Questions and answers on a minibinder for a leucine-rich repeat protein

What is the target? It is a BspA family leucine-rich repeat surface protein from Blautia wexlerae, and the chain used here may be only one domain of it. The binder is a minibinder of 63 residues. Every structure and every outcome below comes from computation, not from a measurement at the bench, so whether any of these designs really binds is unknown.

Target sequence: MYILTSEELTELICPFDTSKVTDMYGMFSMLPKLTSLDLSTFNTSKVKDMGDMFEDSYNLTRLKLGAKFVFVGSNYHLPRGTWYASDGTAYTSNGYSCTIPNNKADTYIRK

Starting binder sequence: MKKRKFKKKIDEKIFFDIEAKINAGSGDFETVEEYKEYLKDYEIDDDVKEKAIEIFKYYLKLR

The two are predicted to dock like this:
Amino acid sequence: MYILTSEELTELICPFDTSKVTDMYGMFSMLPKLTSLDLSTFNTSKVKDMGDMFEDSYNLTRLKLGAKFVFVGSNYHLPRGTWYASDGTAYTSNGYSCTIPNNKADTYIRK
Amino acid sequence: MKKRKFKKKIDEKIFFDIEAKINAGSGDFETVEEYKEYLKDYEIDDDVKEKAIEIFKYYLKLR
């Protein structure tokens, strides 16, 4: 079964109400064609498990977050590298966790 | 992980709602019938499955 062969899956916008979600384990795992992900509507305030959320989505380079997004734990596997906020401020991911700030609406680009 | 068990219904629902949108855009499925066959291998509550199929159908038309 091949899920990740379409060019249309390179950008994903997720307009879902997550305000009551507690488990986001692996939610965007193993999407190697995905380059841009918009989670601006995500509220992760009740999330208890964010493990492997981005595991093996190694081409992801654009991440849009909303004001209610909090990174949970240390094993969500945001792709390793430097992620730049819209104002140019640099943050880092070591491939497991990242220094991107919580609760700040912005778009981050990995270069 | 596509086959894990969820403790809470809302977690299962949102996971499969999102997966339905992802799968509609992947190019791996040309018809709703193909997607329904794909879902047969998963233990998903019937109402969650029906909603996932609805979401898949909607986004497939946008492709």
């Amino acid at each position: 079964m091949y899920i990740l062969t379409s060019e249309e899956l390179t950008e994903l916008i997720c307009p879902f109400d997550t305000s009551k979600v507690t488990d986001m384990y692996g939610m965007f795992s193993m999407l190697p064609k995905l380059t841009s992900l918009d989670l601006s509507t995500f509220n992760t305030s009740k999330v208890k498990d964010m493990g492997d959320m981005f595991e093996d989505s190694y081409n992801l380079t654009r991440l849009k977050l909303g004001a209610k997004f909090v990174f949970v734990g240390s094993n969500y596997h945001l792709p390793r590298g430097t992620w730049y906020a819209s104002d140019g401020t640099a943050y880092t991911s070591n491939g497991y966790s990242c220094t991107i700030p919580n609760n700040k609406a912005d778009t981050y680009i990995r270069k | 992980m596509k086959k894990r068990k969820f403790k809470k219904k809302i977690d299962e629902k949102i996971f499969f709602d999102i997966e339905a949108k992802i799968n509609a855009g992947s190019g791996d499925f040309e018809t709703v019938e193909e997607y329904k066959e794909y879902l047969k291998d998963y233990e998903i509550d019937d109402d969650v499955k029906e909603k996932a199929i609805e979401i898949f159908k909607y986004y497939l038309k946008l492709r």

Where does the binder sit? It lies mostly against loops near the start of the target chain. One part of this site is greasy, with L9, L12, F16, M27, F28 and L31. Beside it runs a more polar edge with K20, T22, D23 and Y25. The starting binder meets the polar edge with its first loop and the start of helix 1, and the greasy part with the rest of helix 1. Its R4 pairs with the target's D23, its D11 hydrogen-bonds around T22 and D23, and its I18 and I22 cover hydrophobic side chains. Each variant below is compared with the template, meaning the best design so far.

1. In helix 1 of the binder, F15 makes only slight contact with the target's Y25, G26 and M27, while K21 lies against L12 and F16 and hydrogen-bonds to the backbone of I13. Weaker or stronger: the binder with F15L and K21I? Weaker, by prediction, and the template stays. The model finds no placement it can trust, so there are no new contacts to read. One possible factor is that isoleucine cannot make the hydrogen bond that K21 makes.

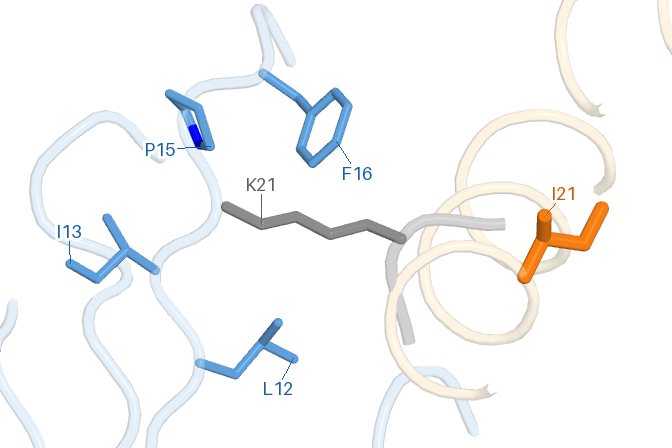
The K21I mutation on the earlier design's pose, old side chain gray and new one orange, with the target's L12, I13, P15 and F16 in blue. Only one of the repeated predictions is pictured each time, with dashes for its possible hydrogen bonds; only those that persist from model to model count as bonds in the text.

2. Binder R4, in the first loop, forms a salt bridge with the target's D23, hydrogen-bonds to the backbone of Y25 and rests on Y25. K21 has the contacts described above. Compared with the template, has the version with R4L and K21Y improved predicted binding? No, binding is expected to decline, and by a large margin. The template stays. No reliable pose emerges, but leucine has no charge to offer D23, which probably contributes.

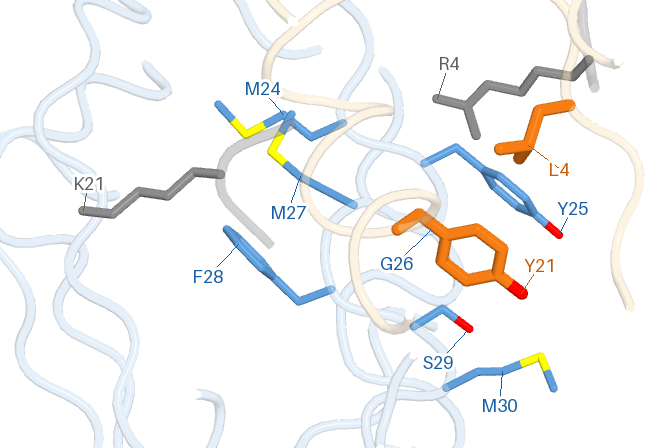
The K21Y and R4L mutations on the earlier design's pose, with target residues M24 to M30.

3. Binder F6, in the first loop, only grazes the target's D23, and binder D17, in helix 1, sits against the target's F16. Is it correct to say that the variant with F6I and D17E outperforms the template? Incorrect; it is predicted to underperform badly, and neither mutation is kept. The model offers no dependable pose. D17E keeps the negative charge and F6I stays hydrophobic, so simple chemistry does not explain the size of the drop.

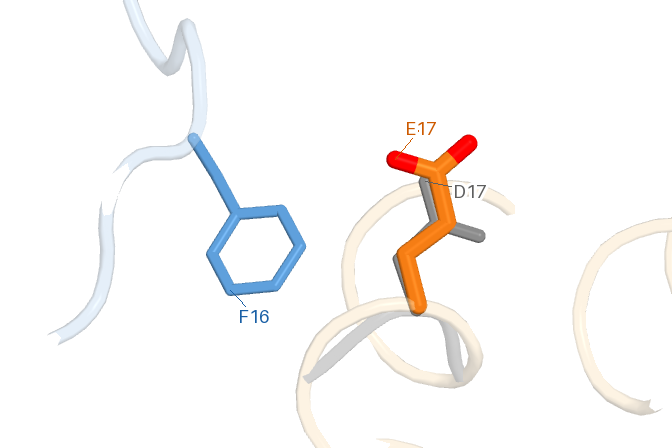
The D17E mutation on the earlier design's pose, beside the target's F16.

4. Binder D11, early in helix 1, hydrogen-bonds to T22 and to the backbone of T22 and D23, although its negative charge also lies close to that of D23. R4 still holds D23 and Y25. What is the expected outcome of R4F with D11E, relative to the template? Likely impaired, and severely, so the template stands. No credible pose is available. Phenylalanine gives up the positive charge facing D23, while glutamate keeps the negative one, which may leave D23 poorly matched.

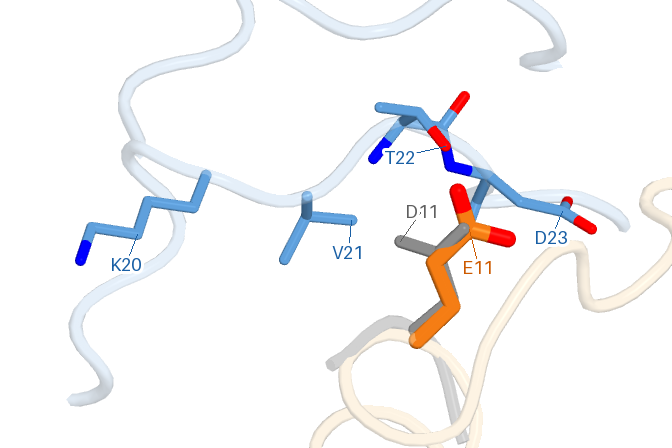
The D11E mutation on the earlier design's pose, near the target's K20, V21, T22 and D23.

5. Binder K8 lies against the target's T22. I18, in the middle of helix 1, covers F16, M27 and F28, and R63, at the far end of the chain, has no lasting contact. What is the predicted outcome of K8N, I18L and R63N? A large reduction, and the template is unchanged. The interface cannot be modelled with confidence. Leucine is as greasy as isoleucine but shaped differently, so a poorer fit at I18 is possible, though K8N could equally be to blame.

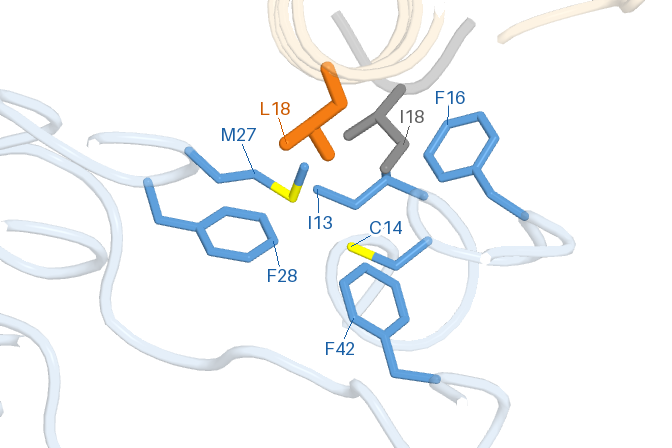
The I18L mutation, with the target's I13, C14, F16, M27, F28 and F42.

6. K8 again starts out against the target's T22, and G25, near the end of helix 1, just brushes E8 and L9. Would you call the variant with K8N and G25A a gain or a loss for binding? Seemingly a loss, by prediction, and a plain one, so neither mutation is carried forward. With no trustworthy pose, the cause stays open. Asparagine is shorter than lysine and uncharged, so it may cover T22 less well.

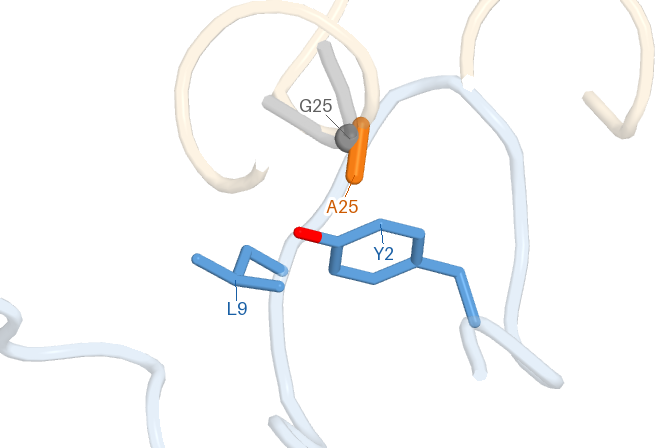
The G25A mutation, near the target's Y2 and L9.

7. Binder I14, in helix 1, sits against the target's V21. R4 has its usual contacts with D23 and Y25, and D28, in the loop after helix 1, has no steady partner. Weaker or stronger: the binder with R4L, I14Y and D28E? Weaker, the model predicts, and the template holds. Once more the pose is too uncertain to interpret. Losing the charge at R4 is a likely contributor, and tyrosine may be too bulky beside V21.

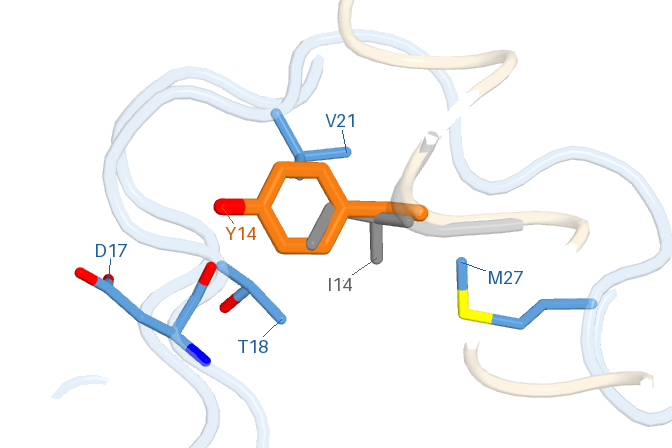
The I14Y mutation on the earlier design's pose, with the target's D17, T18, V21 and M27.

8. Binder D17 touches the target's F16, E19 has no steady contact, and G25 only brushes E8 and L9. Has the version with D17E, E19R and G25A improved predicted binding over the template? Yes, binding is expected to improve, and all three mutations join the template. E17 still rests on F16, R19 hydrogen-bonds to the backbone of G26, M27 and S29, and A25 meets L4. The binder also shifts, bringing F6 onto D23 and F15 onto M27. The longer, polar R19 probably helps, but the three changes are not separated.

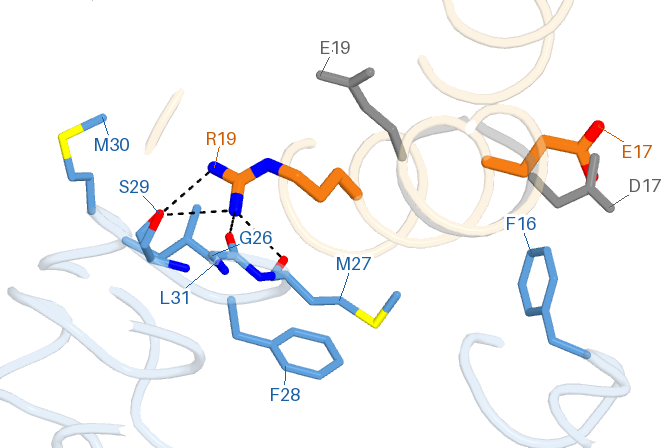
The E19R and D17E mutations, with the target's F16 and residues G26 to L31.

9. On the new template, D11 keeps its hydrogen bonds around the target's T22 and D23, and E17 sits against F16. Is it correct to say that the variant with D11P and E17Q outperforms the template? Incorrect; it is predicted to do far worse, and the template stays. The model gives no pose worth reading. Proline's side chain cannot hydrogen-bond, so the polar contacts of D11 are probably lost.

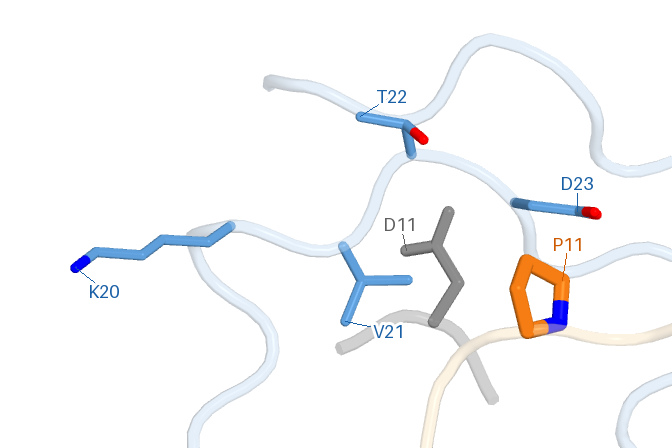
The D11P mutation on the earlier design's pose, near the target's K20, V21, T22 and D23.

10. Binder K21 now hydrogen-bonds to the backbone of the target's L12 and lies against L12 and F16. F29, in the loop after helix 1, touches nothing steadily. What is the expected outcome of K21A with F29L, relative to the template? Likely much improved, and both mutations are carried forward. A21 makes only light contact with F16, and L29 still touches nothing, so the gain does not come from added contacts at either position. Perhaps a small, uncharged side chain suits the greasy ground by L12 and F16 better than lysine, though F29L may share the credit.

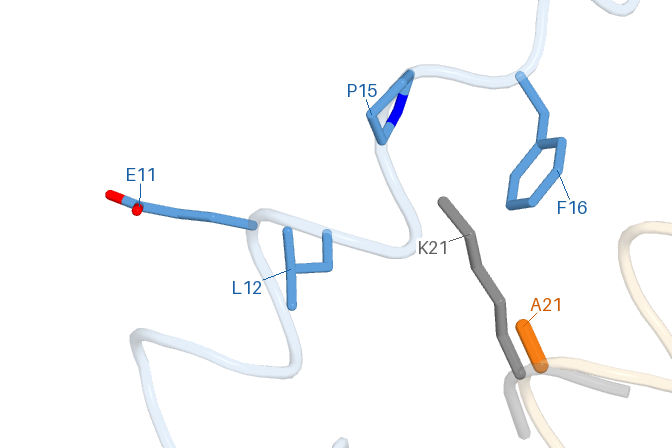
The K21A mutation, near the target's E11, L12, P15 and F16.

11. Binder E17 sits against the target's F16, and I22 covers F28, L31 and L34. D28 now touches L31, P32 and K33 and hydrogen-bonds to the backbone of K33. What is the predicted outcome of E17R, I22Q and D28N? A severe reduction, so the template is kept. R17 hardly meets F16, Q22 loses L34, and N28 keeps L31 but hydrogen-bonds to the backbone of M30 instead. Polar glutamine is probably a poor match for the hydrophobic side chains around position 22.

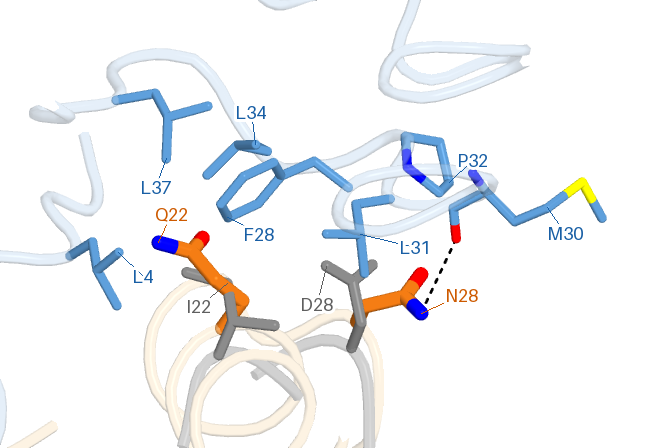
The I22Q and D28N mutations, with the target's L4, F28, M30, L31, P32, L34 and L37.

12. Binder I18 covers the target's F16, M27, F28 and F42, while Y59, in helix 3, only skims I3. Would you call the variant with I18F and Y59F a gain or a loss? Seemingly a heavy loss, by prediction, and the template stays. Yet F18 keeps all its neighbors and adds L9, and F59 reaches L4, L9 and L12. The contacts do not account for the result. Phenylalanine may simply be too large for the space at 18.

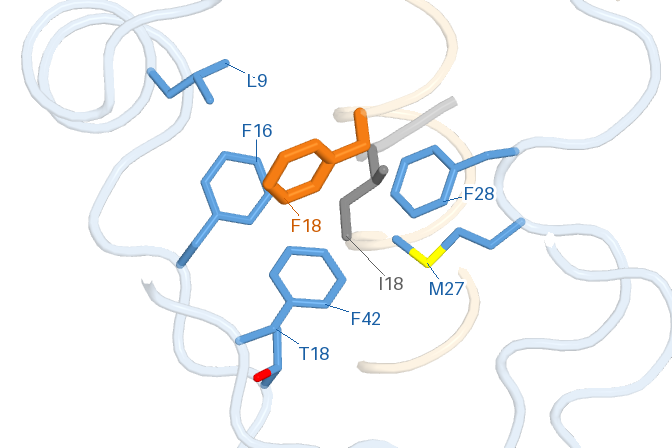
The I18F mutation, with the target's L9, F16, T18, M27, F28 and F42.

13. R4 and D11 hold their polar contacts with the target's T22, D23 and Y25, and L62, in helix 3, lies away from the interface. Weaker or stronger: the binder with R4F, D11N and L62A? Much weaker, by prediction, so nothing is carried forward. N11 keeps the hydrogen bonds to T22 and D23, but F4 touches nothing, and F6 no longer meets D23. The lost charge pairing between R4 and D23 is the likelier cause.

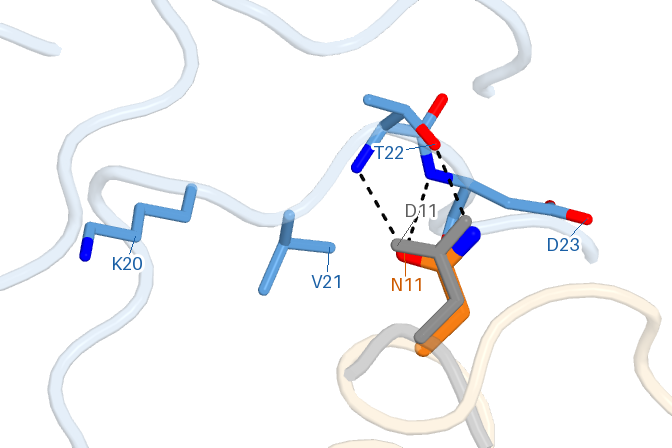
The D11N mutation, near the target's K20, V21, T22 and D23.

14. R4 still pairs with the target's D23, and A25 lies lightly by M1 and Y2. Compared with the template, has the version with R4A and A25K improved predicted binding? No, binding is expected to decline sharply, and the template is unchanged. K25 gains a salt bridge with the target's E8, but A4 touches nothing and S26 leaves L34. The new charge pair apparently does not make up for the one lost at R4.

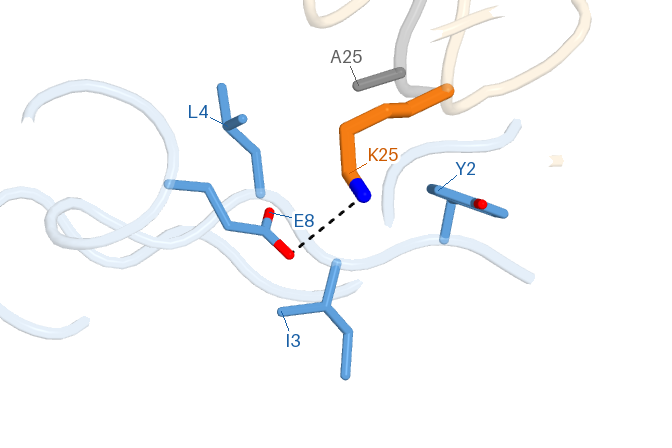
The A25K mutation, with the target's Y2, I3, L4 and E8.

15. Binder I14 rests against the target's V21, and A25 has its light contact with M1 and Y2. Is it correct to say that the variant with I14V and A25P outperforms the template? Incorrect; it is predicted to underperform by a wide margin, and the template remains. V14 still meets V21 and P25 gains Y2, but D28 loses L31, P32 and its hydrogen bond to K33. Proline fits poorly within a helix, so A25P may disturb the nearby loop.

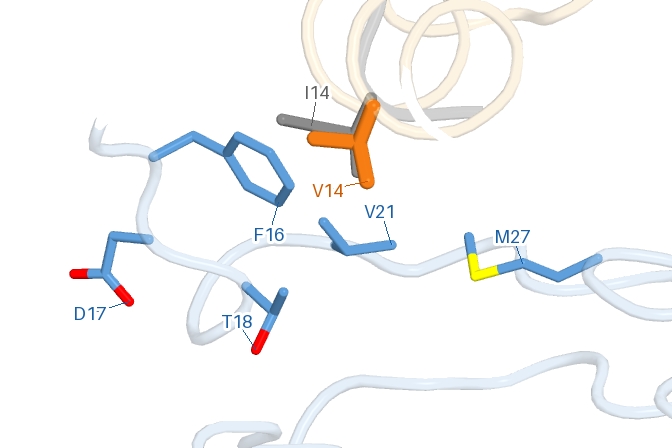
The I14V mutation, near the target's F16, D17, T18, V21 and M27.

16. In the loop after helix 1, the backbone of G27 hydrogen-bonds to the target's K33, and E30 forms a salt bridge with the same lysine. L62 stays clear of the target. What is the expected outcome of G27A, E30M and L62V, relative to the template? Likely badly impaired, and the template stands. The binder shifts, A27 turns to Y2, M30 touches nothing, and I18 loses F42. Methionine has no charge to pair with K33, which probably matters.

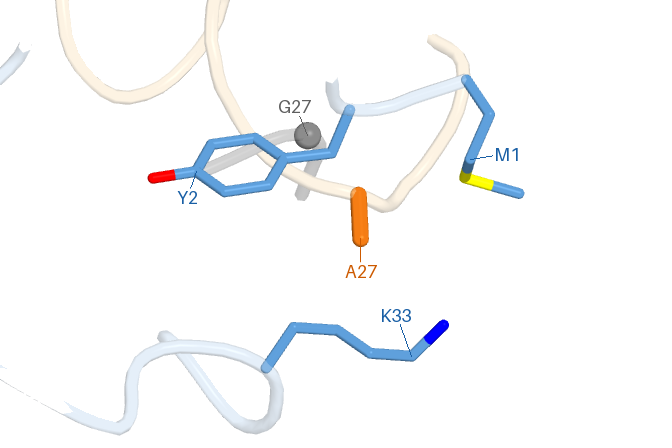
The G27A mutation, near the target's M1, Y2 and K33.

17. Binder F15 sits against the target's M27, and N23, on helix 1, barely reaches L31. What is the predicted outcome of F15W with N23L? An improvement, and both mutations enter the template. W15 keeps M27 and adds a hydrogen bond to the backbone of Y25, while L23 settles on L31. R19 gives up G26 and L31, and K8 gives up T22. Tryptophan is large and greasy yet can hydrogen-bond, and leucine suits L31, so either change may be helping.

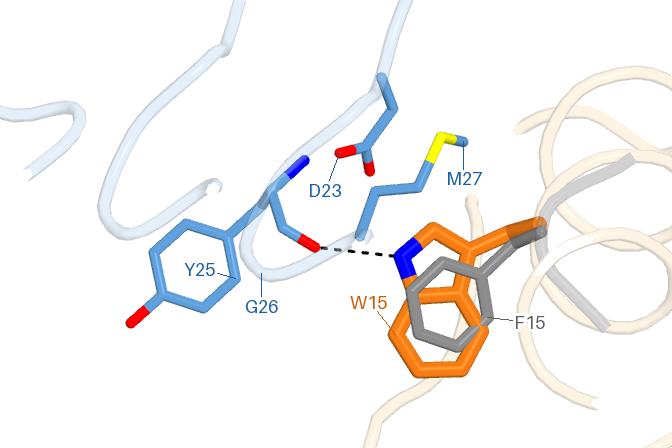
The F15W mutation, with the target's D23, Y25, G26 and M27.

18. Near the end of helix 1, A25 now rests on the target's I3, and S26 on L34. Would you call the variant with A25L and S26G a gain or a loss? Seemingly a large loss, by prediction, so the template is retained. The binder shifts, L25 only skims L9 and L12, and G26 has lost L34. W15 drops its hydrogen bond to Y25, and F6 leaves D23. The bulk of leucine at 25 may push the helix out of place.

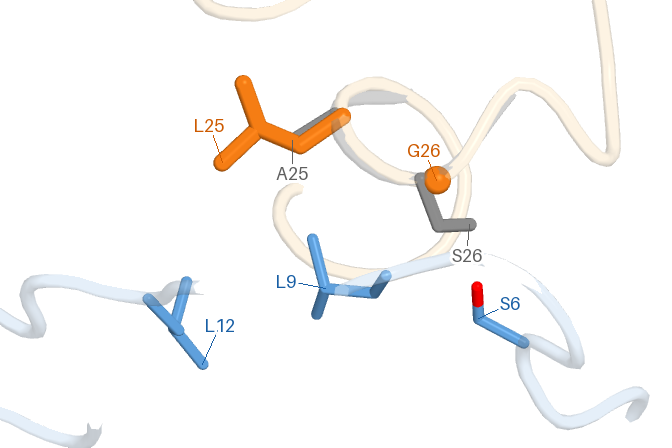
The S26G and A25L mutations, with the old binder laid onto the new pose and the target's S6, L9 and L12.

19. Binder A21 sits against the target's F16, and I22 fills the space among I3, F28, L31 and L34. Weaker or stronger: the binder with A21S and I22D? Far weaker, by prediction, and the template stays as it is. No firm pose is found. Aspartate would place a negative charge among four hydrophobic side chains, which is the likeliest reason.

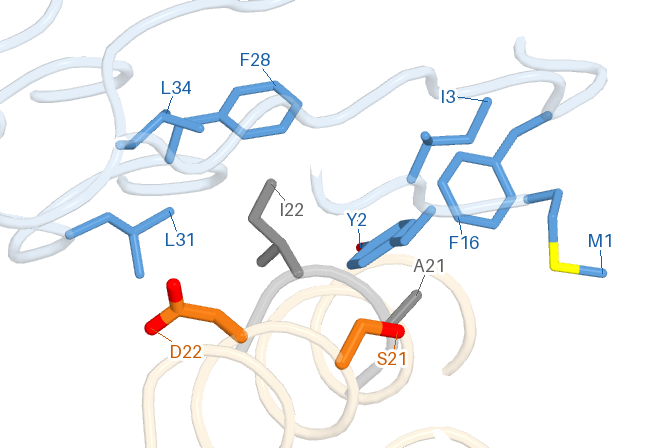
The I22D and A21S mutations, with the target's M1, Y2, I3, F16, F28, L31 and L34.

Which design is best overall? It is the template after F15W and N23L, which also carries D17E, E19R, G25A, K21A and F29L. It is predicted to bind far better than the starting design.

Final binder sequence: MKKRKFKKKIDEKIWFEIRAAILAASGDLETVEEYKEYLKDYEIDDDVKEKAIEIFKYYLKLR

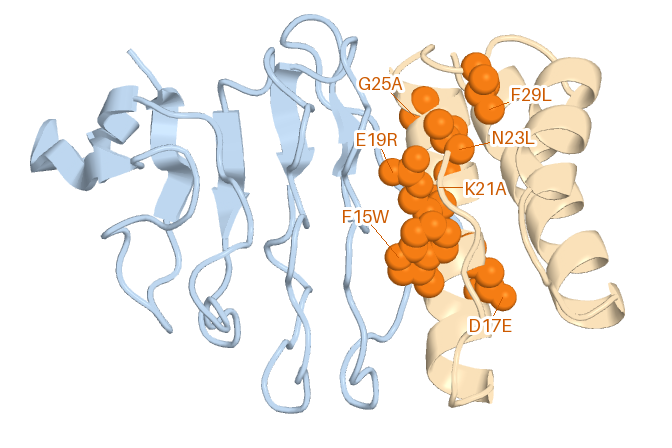
The whole final complex, target pale blue and binder pale orange, with the side chains that differ from the start as orange spheres.

What does this target want from a binder? The predictions favor a greasy helix face with charged and polar contacts at both ends. Every variant changes at least two residues, so these lessons describe positions, not proven single causes.

At the polar edge, they favor arginine at 4, facing D23 and Y25; leucine, phenylalanine and alanine there all come with losses. They also favor aspartate at 11, by T22 and D23, where glutamate, proline and asparagine all fare worse in company with other changes.

Along the helix, they favor isoleucine at 18 and 22, against F16, M27, F28, L31 and L34. Polar side chains at 22 go with heavy losses, and even leucine or phenylalanine at 18 does not help. Isoleucine at 14, by V21, also outlasts its replacements. Tryptophan at 15 and leucine at 23 arrive together with a gain, as do glutamate at 17, arginine at 19 and alanine at 25. Small, uncharged alanine is favored at 21, and at 25 lysine, proline and leucine all accompany losses.

In the loop after the helix, the predictions favor keeping G27, D28 and E30, which all engage K33.

What is best avoided? Charge or polarity in the greasy pocket, extra bulk where the helix lies close, and the loss of the charges that face D23 and K33. One loose end remains: binder K8 lies near the target's K48, a pairing of like charges that no variant tests in the final design.